Engineer: An arginine on one of the target's loops sits beside a patch of histidines, leucines and aromatic rings. The protein is hydroxyacylglutathione hydrolase GloC from unclassified Lentisphaerota, possibly a single domain of it, and the binder is a nanobody.

Target: MENFRVIPVGMLAVNCYLVLDEAAERLFVVDPGDDADLIVAAAREMPHREAVILLTHAHVDHIGAVPEVARALKVKTVWLAPGDVPMYGSPSNNLLPYLAAVAGLPPTVSEWPWRDPELLSTPGHSRGGSCFYFRSRKILLSGDTLFAGSVGRTDFPGGDFALLEQGIREKILTLPDEVKVYPGHGPATTVGAERRNNPYLV

Starting nanobody: QVQLVESGGGLVQPRGSLRLSCAASGFTFSIENPSWYRQAPGKEREMVSTIRTGDGKINYSDSVKGRFTISRDNAKNTVYLHMNSLKPEDTAVYYCNAHVGLAYPWGQGTQVTVSS

Backbone model:
């Protein structure tokens, strides 16, 4: 039984993550950006009683399959940080001509009841940018906060490089070196590698 | 899916030169904040050079300063790495990455081999 899956989805190759908490029989679906059929098929291979959608942020490429995935997996909880709620349902949340704003988005909640993962608030790529730290697994889902060799761009609305850098240093680079960082785009890395080698942080 | 495509690698003699190119495939967005990395067998991927698009700040690793030059051609939406005075220790797969729209793609890499 596999309890962690990465599914690159859509034109922009967003990494959708499936993380099964076996003890709670809870499947976390992180950033279902596109290709709902692939996400749902993978989720059904991971036995669970409950599916929860967690959004690292609300840019259009990370939320495009939320309506279909939520319907198919009977998701009752879609989590999003308050700072990104205005963007989530906005008609201007698009990347035309490639991605239209998403229709039919379910409502979100902003309360965080889970002890694992731990919520790390890391604004600056967007107002509500967040990372999800699965301490027991030594895994950080960093969304578009921290990438292998880079950080999130900060020139979109709500962007702030100084704030992003501060959050990375205070909340991510203080984690153990061996923590695996699984970003919203591109390959995995580690906290240690990025502390040593990331040109935006050294 | 969005892709960056590197080209220009090959076999070259010591003290020779190569120019690597990196272009986006499938999109018309500008390549922003481009970087070149390299990875030799058994080693971590290391930064070679970066351009920060907003202010044009360029960084080089110490191992390539004075020998390599990163540049961009905005009209062609292409990033280059001009490599001069090549040494056997420059042998590696060279990767580009950059922001393209909302994405942060990496290329598949291009092999540079400097003969001894």
């Amino acid at each position: 039984m596999e309890n962690f899956r990465v599914i690159p989805v859509g034109m922009l190759a967003v990494n959708c993550y499936l993380v099964l908490d076996e003890a709670a029989e809870r499947l976390f679906v992180v950033d279902p950006g596109d290709d709902a059929d692939l996400i749902v098929a993978a989720a059904r291979e991971m036995p669970h009683r409950e599916a929860v959608i967690l959004l690292t942020h609300a840019h259009v490429d990370h939320i495009g399959a939320v309506p279909e995935v939520a319907r198919a997996l009977k998701v009752k909880t879609v989590w999003l940080a308050p700072g990104d709620v205005p963007m989530y349902g906005s008609p201007s949340n698009n990347l035309l001509p490639y991605l239209a704003a998403v229709a039919g988005l379910p409502p979100t909640v902003s309360e965080w009841p889970w002890r694992d993962p731990e919520l790390l608030s890391t604004p600056g790529h967007s107002r509500g940018g967040s990372c999800f730290y699965f301490r027991s697994r030594k895994i950080l889902l960093s969304g578009d906060t921290l990438f292998a060799g880079s950080v999130g761009r900060t020139d979109f609305p709500g962007g702030d490089f100084a704030l992003l850098e501060q959050g990375i240093r205070e909340k991510i680079l203080t984690l153990p070196d061996e923590v695996k960082v699984y970003p919203g785009h591109g390959p995995a890395t580690t906290v240690g590698a990025e502390r040593r080698n990331n040109p935006y942080l050294v | 899916q969005v892709q960056l495509v590197e080209s220009g690698g090959g076999l070259v003699q010591p003290r020779g030169s190569l120019r690597l190119s990196c272009a986006a495939s499938g999109f018309t967005f500008s390549i922003e904040n481009p970087s070149w990395y390299r990875q030799a067998p058994g080693k971590e991927r290391e930064m070679v050079s970066t351009i920060r698009t907003g202010d044009g700040k360029i960084n080089y690793s110490d191992s390539v300063k004075g020998r390599f030059t990163i540049s961009r051609d905005n009209a062609k939406n292409t990033v280059y790495l001009h490599m001069n005075s090549l040494k056997p220790e420059d042998t590696a797969v060279y990767y580009c990455n950059a922001h393209v729209g909302l994405a942060y793609p990496w290329g598949q890499g291009t092999q540079v081999t400097v003969s001894s």

How do they meet?

Analyst: All structures and outcomes here are computed, and none comes from an assay. Numbering is sequential along each chain, with no antibody scheme. That arginine is the target's Arg153, and the binder's CDR3 runs past it, placing Leu102 among the target's Leu12, His59, Asp61, Leu95 and Phe156. CDR1 lies against the target's Tyr98, while the framework reaches its Arg196 and Pro199. This starting sequence is our first working design.

Engineer: Does the Gly26→Asp + Phe29→Ile + Ala103→Val variant lose affinity for the target?

Analyst: Yes, a large loss is predicted, and no reliable pose emerges. In the working design, CDR1's Gly26 grazes the target's Tyr98, Phe29 rests on its Leu95 and Tyr98, and CDR3's Ala103 touches its Leu12. Removing the ring could weaken that packing, or either small position could become crowded. Three simultaneous mutations leave the cause open.

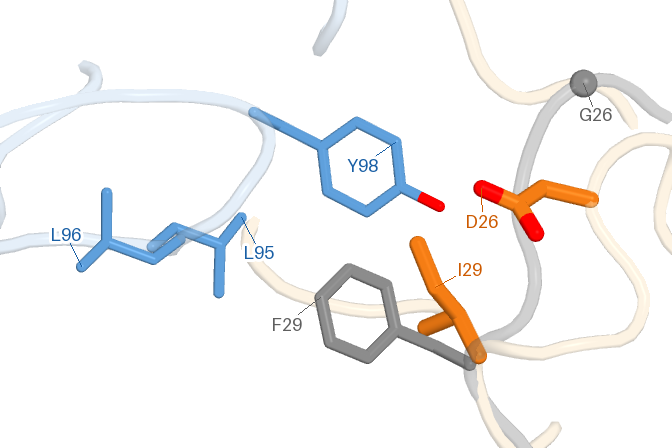
Phe29→Ile and Gly26→Asp, laid onto the earlier pose near target Leu95, Leu96 and Tyr98, with old side chains gray, new ones orange and target residues blue. These views use one predicted model apiece and draw its polar contacts as dashes; the description keeps to bonds found in a majority of the models.

Engineer: Glu32→Asp + Ala103→Leu + Tyr104→Asp would impair recognition of the target. True?

Analyst: True, predicted recognition is severely impaired, with no trustworthy pose. Beforehand, the binder's Glu32 only brushes the target's Arg153, and Tyr104 lies against its Phe147 and Ser150. A charge beside that phenylalanine may be costly. Both variants that enlarge Ala103 fare badly, which hints at limited room, but neither isolates it.

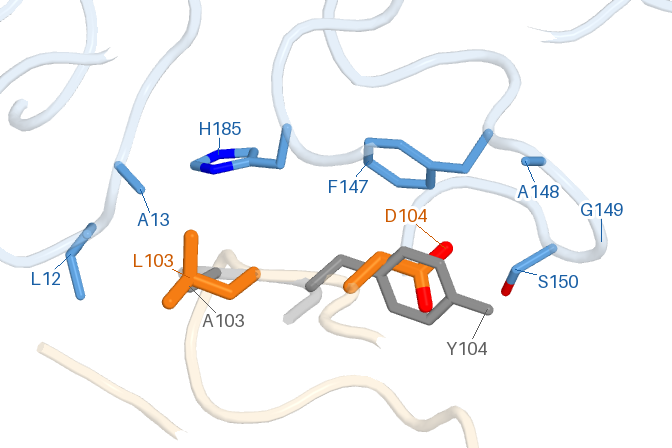
Tyr104→Asp and Ala103→Leu near target Leu12, Phe147, Ser150 and His185.

Engineer: What is the net effect on binding of Thr28→Ser?

Analyst: No net effect is predicted. Thr28 in CDR1 hydrogen-bonds to the target's Tyr98 through both backbone and side chain. Serine keeps only the backbone bond, and the binder's Tyr104 picks up contact with the target's His185. The side-chain bond seems dispensable, though the working design keeps threonine.

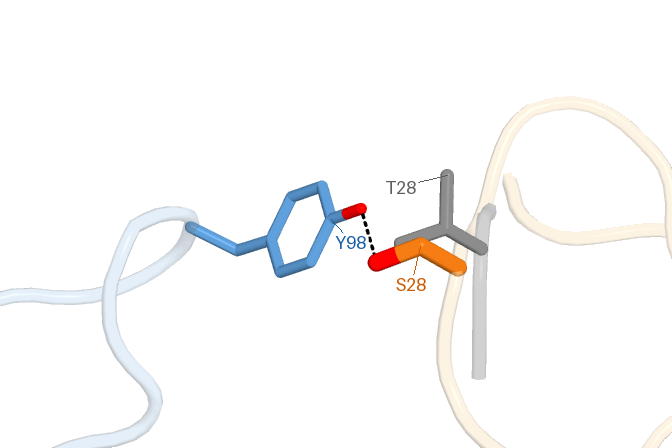
Thr28→Ser beside target Tyr98.

Engineer: Suppose Gly101→His goes in. What happens to binding?

Analyst: Predicted binding decreases sharply. Gly101 in CDR3 uses its backbone to hydrogen-bond with the target's Arg153, and the histidine variant finds no convincing pose. Glycine needs little space and allows backbone angles that other residues resist, so a ring here may collide with the target or bend the loop.

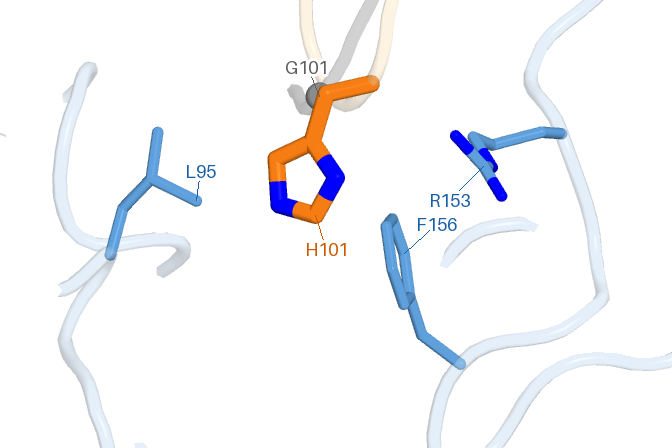
Gly101→His near target Leu95, Arg153 and Phe156.

Engineer: Tell me whether Phe27→Glu leaves the binder binding better or worse than the working design.

Analyst: Far worse, by prediction. Phe27 in CDR1 nestles against the target's Met11, Leu12 and Tyr98, whereas glutamate yields no dependable pose. That surface is largely nonpolar, so a carboxylate would probably give up its water without finding a compensating charge.

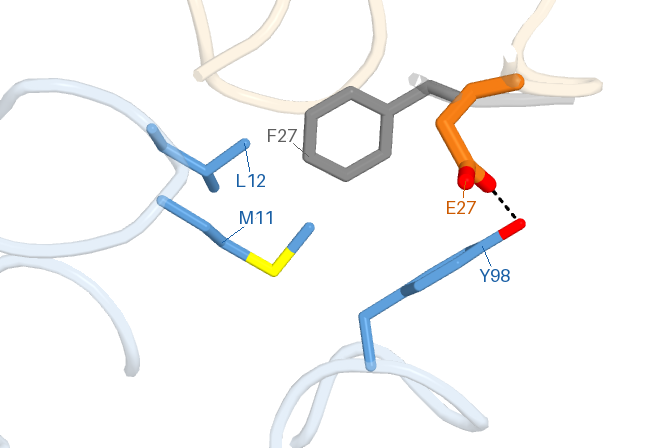
Phe27→Glu near target Met11, Leu12 and Tyr98.

Engineer: In what direction, if any, would Glu32→Asp + His99→Tyr + Tyr104→Asn move binding?

Analyst: Upward in the predictions, and this becomes the working design. Where Glu32 hardly reached the target's Arg153, the shorter Asp32 forms a salt bridge with it. In CDR3, Tyr99 preserves the histidine's hydrogen bond to the backbone of the target's Val151 and its packing on Arg153, and adds contact with Gly152. Asn104 still touches the target's Phe147 but lets go of Ser150. Pairing the arginine's charge while laying a larger ring beside it makes chemical sense, but this variant cannot divide the credit.

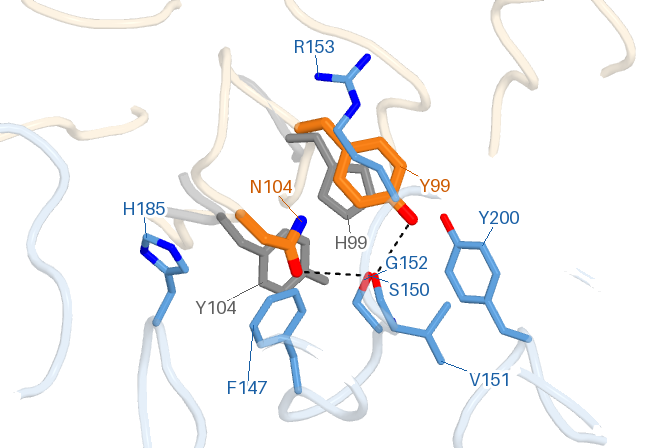
His99→Tyr and Tyr104→Asn near target Phe147, Ser150, Val151, Gly152 and Arg153.

Engineer: Does the Gly54→Glu variant lose affinity?

Analyst: No, it is predicted to gain affinity, and Glu54 joins the working design. Neither residue at this CDR2 position makes lasting contact with the target, so the contacts don't explain the gain. Longer-range attraction to the target's arginines or a change in loop shape is possible.

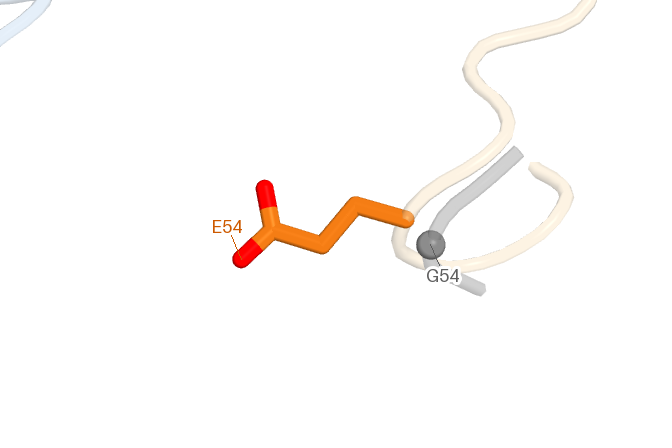
Gly54→Glu, with no target residue close enough to draw.

Engineer: Ile58→Thr would impair recognition. True?

Analyst: Not true; predicted recognition stays steady. This CDR2 position has no persistent target contact with either side chain, so trading a nonpolar group for a hydroxyl apparently matters little. Ile58 stays.

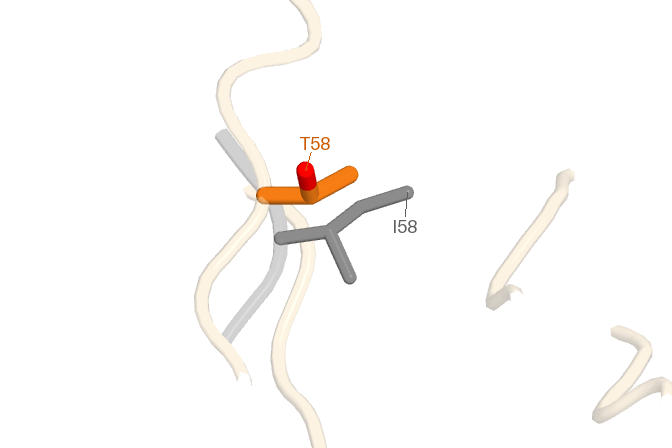
Ile58→Thr, with no target residue within drawing range.

Engineer: What is the net effect when the working design takes Leu102→Phe?

Analyst: A net loss in predicted binding. Leu102 fits among the target's Leu12, His59, Asp61, Leu95 and Phe156, and its backbone hydrogen-bonds to His185. Phenylalanine touches the same pocket residues but loses that bond. The binder's Asn104 gains a hydrogen bond to the target's Ser150, while its Gln1 and Tyr37 lose packing on Met11 and Gly149 respectively. The rigid ring may seat the whole binder a little differently.

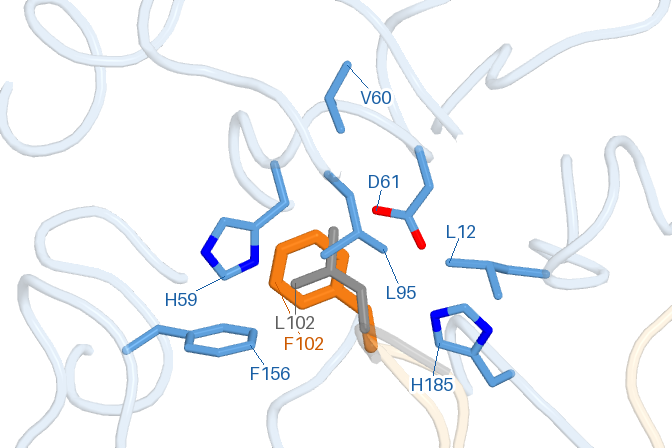
Leu102→Phe among target Leu12, His59, Asp61, Leu95, Phe156 and His185.

Engineer: And if Leu102→His goes in, what happens to binding?

Analyst: It is predicted to decrease. Histidine reaches the target's His125 but gives up Leu12 and the backbone bond to His185. New hydrogen bonds link the binder's Asn97 and Asn104 to the target's Tyr200 and Ser150. However, the binder's Gln1 and Val2 lose their hydrogen bonds to the backbone of the target's Gly10 and Met11. A polar ring seems a poorer fit than leucine, even in a pocket with polar walls.

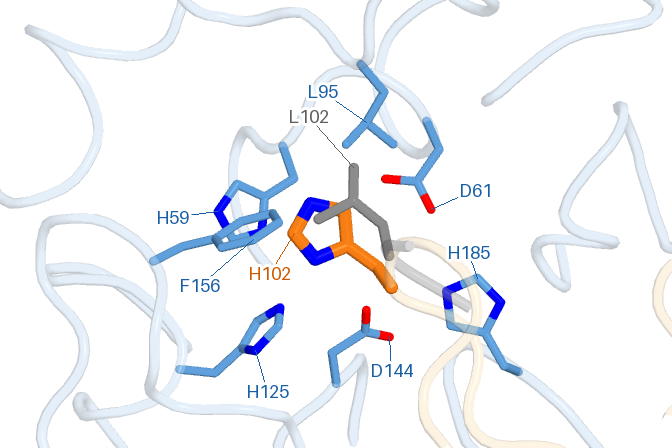
Leu102→His among target His59, Asp61, Leu95, His125, Phe156 and His185.

Engineer: Does Phe29→Leu + Asn33→Asp + Leu102→Arg leave binding better or worse?

Analyst: Much worse in the model, and the pose shifts. Leu29 keeps the target's Tyr98 but loses Leu95. Asp33 in CDR1 packs against and hydrogen-bonds to the target's Tyr200, which asparagine only skimmed. Arg102 hydrogen-bonds to the target's His59 and the backbone of Asn94, but abandons Leu12, Asp61 and His185. The binder's Gln1 also loses its hold on the target's Pro8, Gly10 and Met11. The new polar bonds apparently fail to repay these losses, though no single mutation can be blamed.

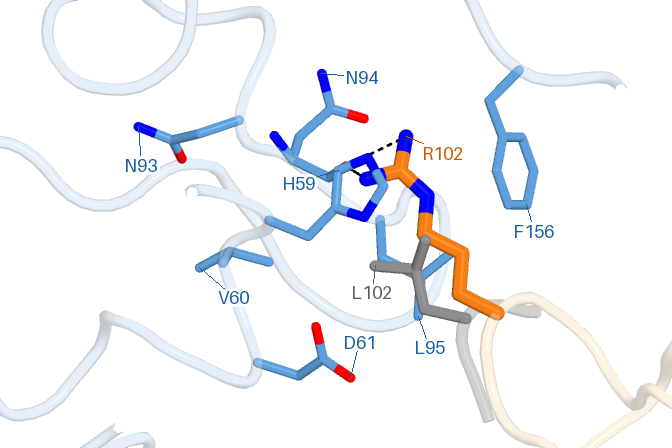
Leu102→Arg near target His59, Asp61, Asn94, Leu95 and Phe156.

Engineer: In what direction, if any, would Thr53→Asp move binding?

Analyst: Upward, according to the prediction, so Asp53 enters the working design. Like the threonine, it has no steady contact with the target. Its CDR2 neighbor Arg52, however, now packs against the target's Tyr200. The aspartate may help position that arginine, which would make the benefit indirect.

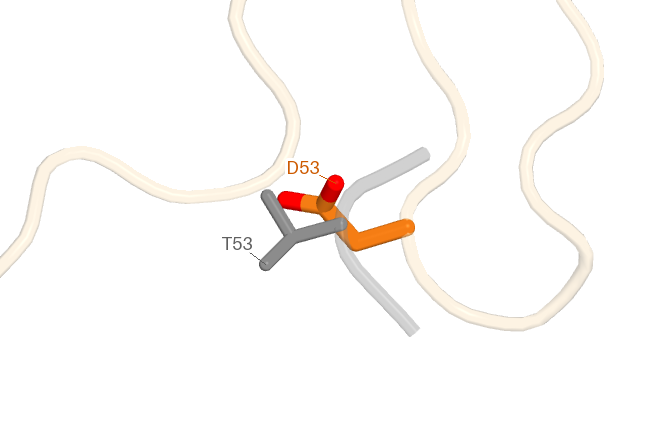
Thr53→Asp, with no target residue near enough to show.

Engineer: Does the Asn104→Tyr variant lose affinity?

Analyst: Yes, predicted affinity falls a long way. Restoring the original tyrosine retains contact with the target's Phe147 and recovers Ser150, but the binder's Tyr99 loses its packing on the target's Gly152. Two tyrosines may compete for room along this target loop. That modest contact change hardly accounts for so large a drop, but the single mutation shows that Asn104 is favored in the current design.

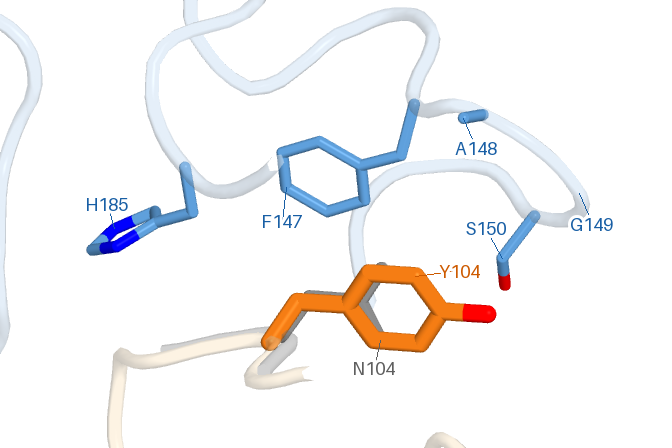
Asn104→Tyr near target Phe147, Ala148, Gly149, Ser150 and His185.

Engineer: Thr50→Ile + Tyr99→Ile + Leu102→Tyr would impair recognition. True?

Analyst: True, the predicted impairment is large. Ile50 in CDR2 adds the target's Tyr200 to threonine's contact with Pro199. The binder's Asn33 also packs on Tyr200, while Arg52 comes off it. Tyr102 keeps leucine's contacts. Ile99 still touches the target's Arg153 but loses Gly152 and, lacking a polar group, the hydrogen bond to Val151. That loss is a plausible contributor, although it isn't isolated.

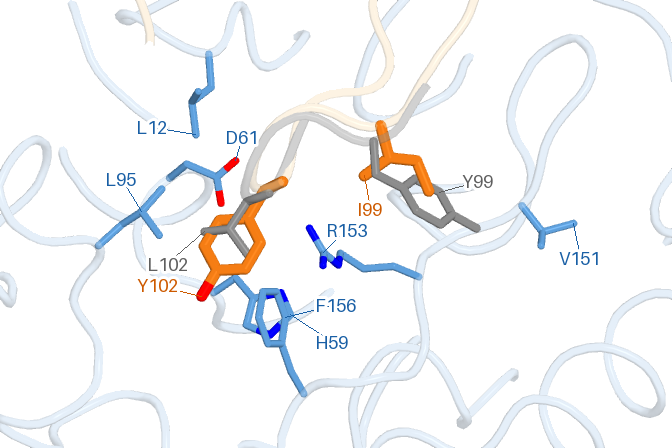
Leu102→Tyr and Tyr99→Ile near target Leu12, His59, Leu95, Val151, Arg153 and Phe156.

Engineer: What is the net effect of Leu102→Tyr alone?

Analyst: A net loss is predicted, milder than with the triple mutation, so the other two together probably add harm. Tyrosine retains the pocket contacts and the backbone bond to the target's His185, so losing that bond cannot be the general reason rings do poorly here. Elsewhere, the binder's Phe27 slips off the target's Leu12, and Tyr37 stops packing on its Gly149. A ring probably occupies this pocket at the expense of the surrounding fit.

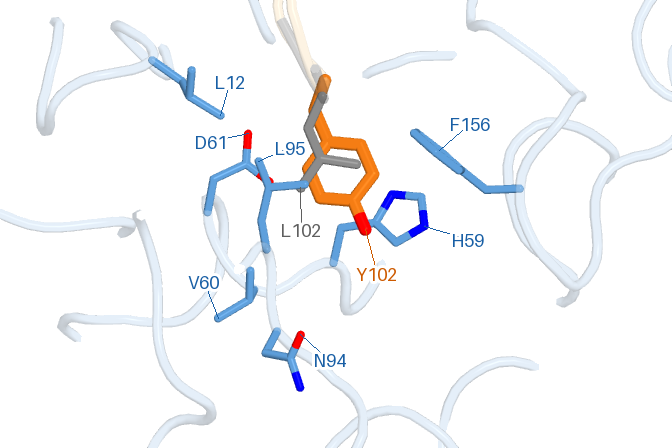
Leu102→Tyr among target Leu12, His59, Asp61, Leu95 and Phe156.

Engineer: Suppose we introduce Phe27→Leu. What happens to binding?

Analyst: Predicted binding stays put, and the working design keeps Phe27. Leucine drops the contact with the target's Met11 but holds Leu12 and Tyr98. Set beside the glutamate result, this suggests the position needs nonpolar bulk, which need not be aromatic.

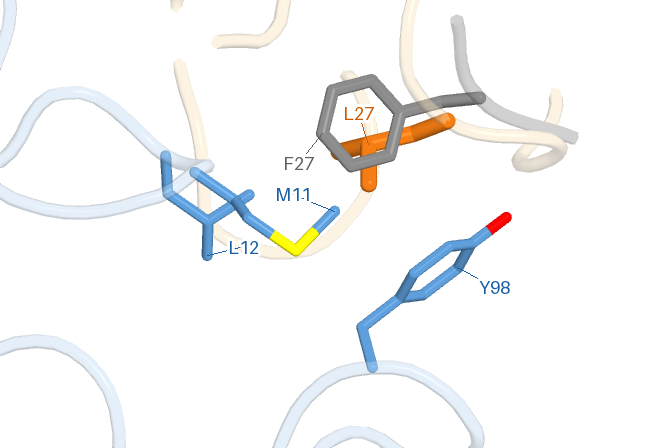
Phe27→Leu near target Met11, Leu12 and Tyr98.

Engineer: Tell me whether Gly101→Asp leaves binding better or worse.

Analyst: Far worse, as computed. Glycine's backbone bonds to the target's Arg153, and an acid might seem a natural partner, yet the variant has no credible pose. Since histidine does the same, the likelier constraint is space or backbone shape, whatever the charge.

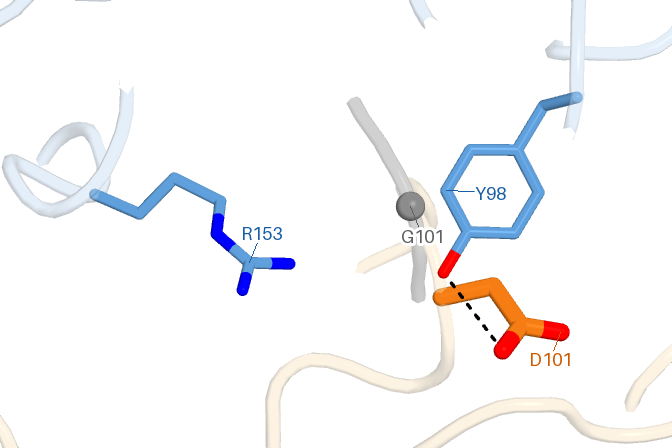
Gly101→Asp near target Tyr98 and Arg153.

Engineer: Which design comes out best overall?

Analyst: The one carrying Glu32→Asp + Thr53→Asp + Gly54→Glu + His99→Tyr + Tyr104→Asn. It is predicted to bind far better than the start, with a confidently modelled interface.

Final nanobody: QVQLVESGGGLVQPRGSLRLSCAASGFTFSIDNPSWYRQAPGKEREMVSTIRDEDGKINYSDSVKGRFTISRDNAKNTVYLHMNSLKPEDTAVYYCNAYVGLANPWGQGTQVTVSS

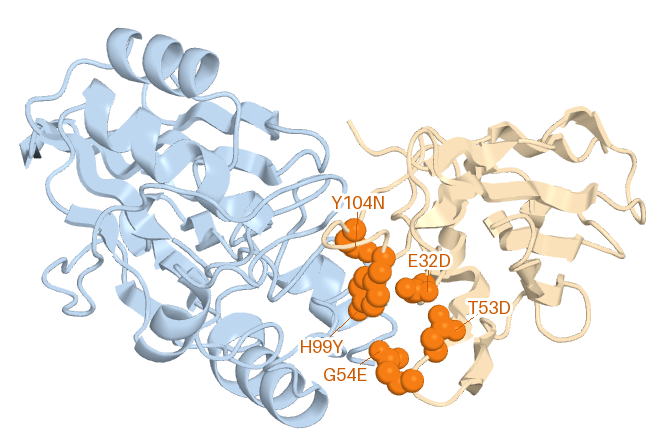
The final complex, with the target pale blue, the binder pale orange and side chains that differ from the start shown as orange spheres.

Engineer: So what does this target want from a binder?

Analyst: The predictions favor a closely fitted CDR3: glycine at 101 against the target's Arg153, leucine at 102 in the pocket and probably a small residue at 103. Asn104 is preferred to tyrosine in the presence of Tyr99, which bonds to the target's Val151 backbone. Asp32 pairs with Arg153, although its separate worth is untested.

In CDR1, they favor phenylalanine or leucine at 27 against the target's Leu12 and Tyr98. Phe29 is best retained, while 28 accepts serine. In CDR2, acids at 53 and 54 help predicted binding without steady contact. The framework contributes too, with Gln1 and Val2 bonding to the target's backbone around Gly10, Tyr37 and Trp106 to its Gly149 and Ala148, and Glu44 pairing with its Arg196, though none of these is varied.

The predictions argue against side chains at 101, rings at 102, an acid at 27 and tyrosine at 104 alongside Tyr99. Arginine at 102 and isoleucine at 99 are suspect, but appear only in combinations. A new contact is no assurance of better predicted binding when it loosens the fit elsewhere.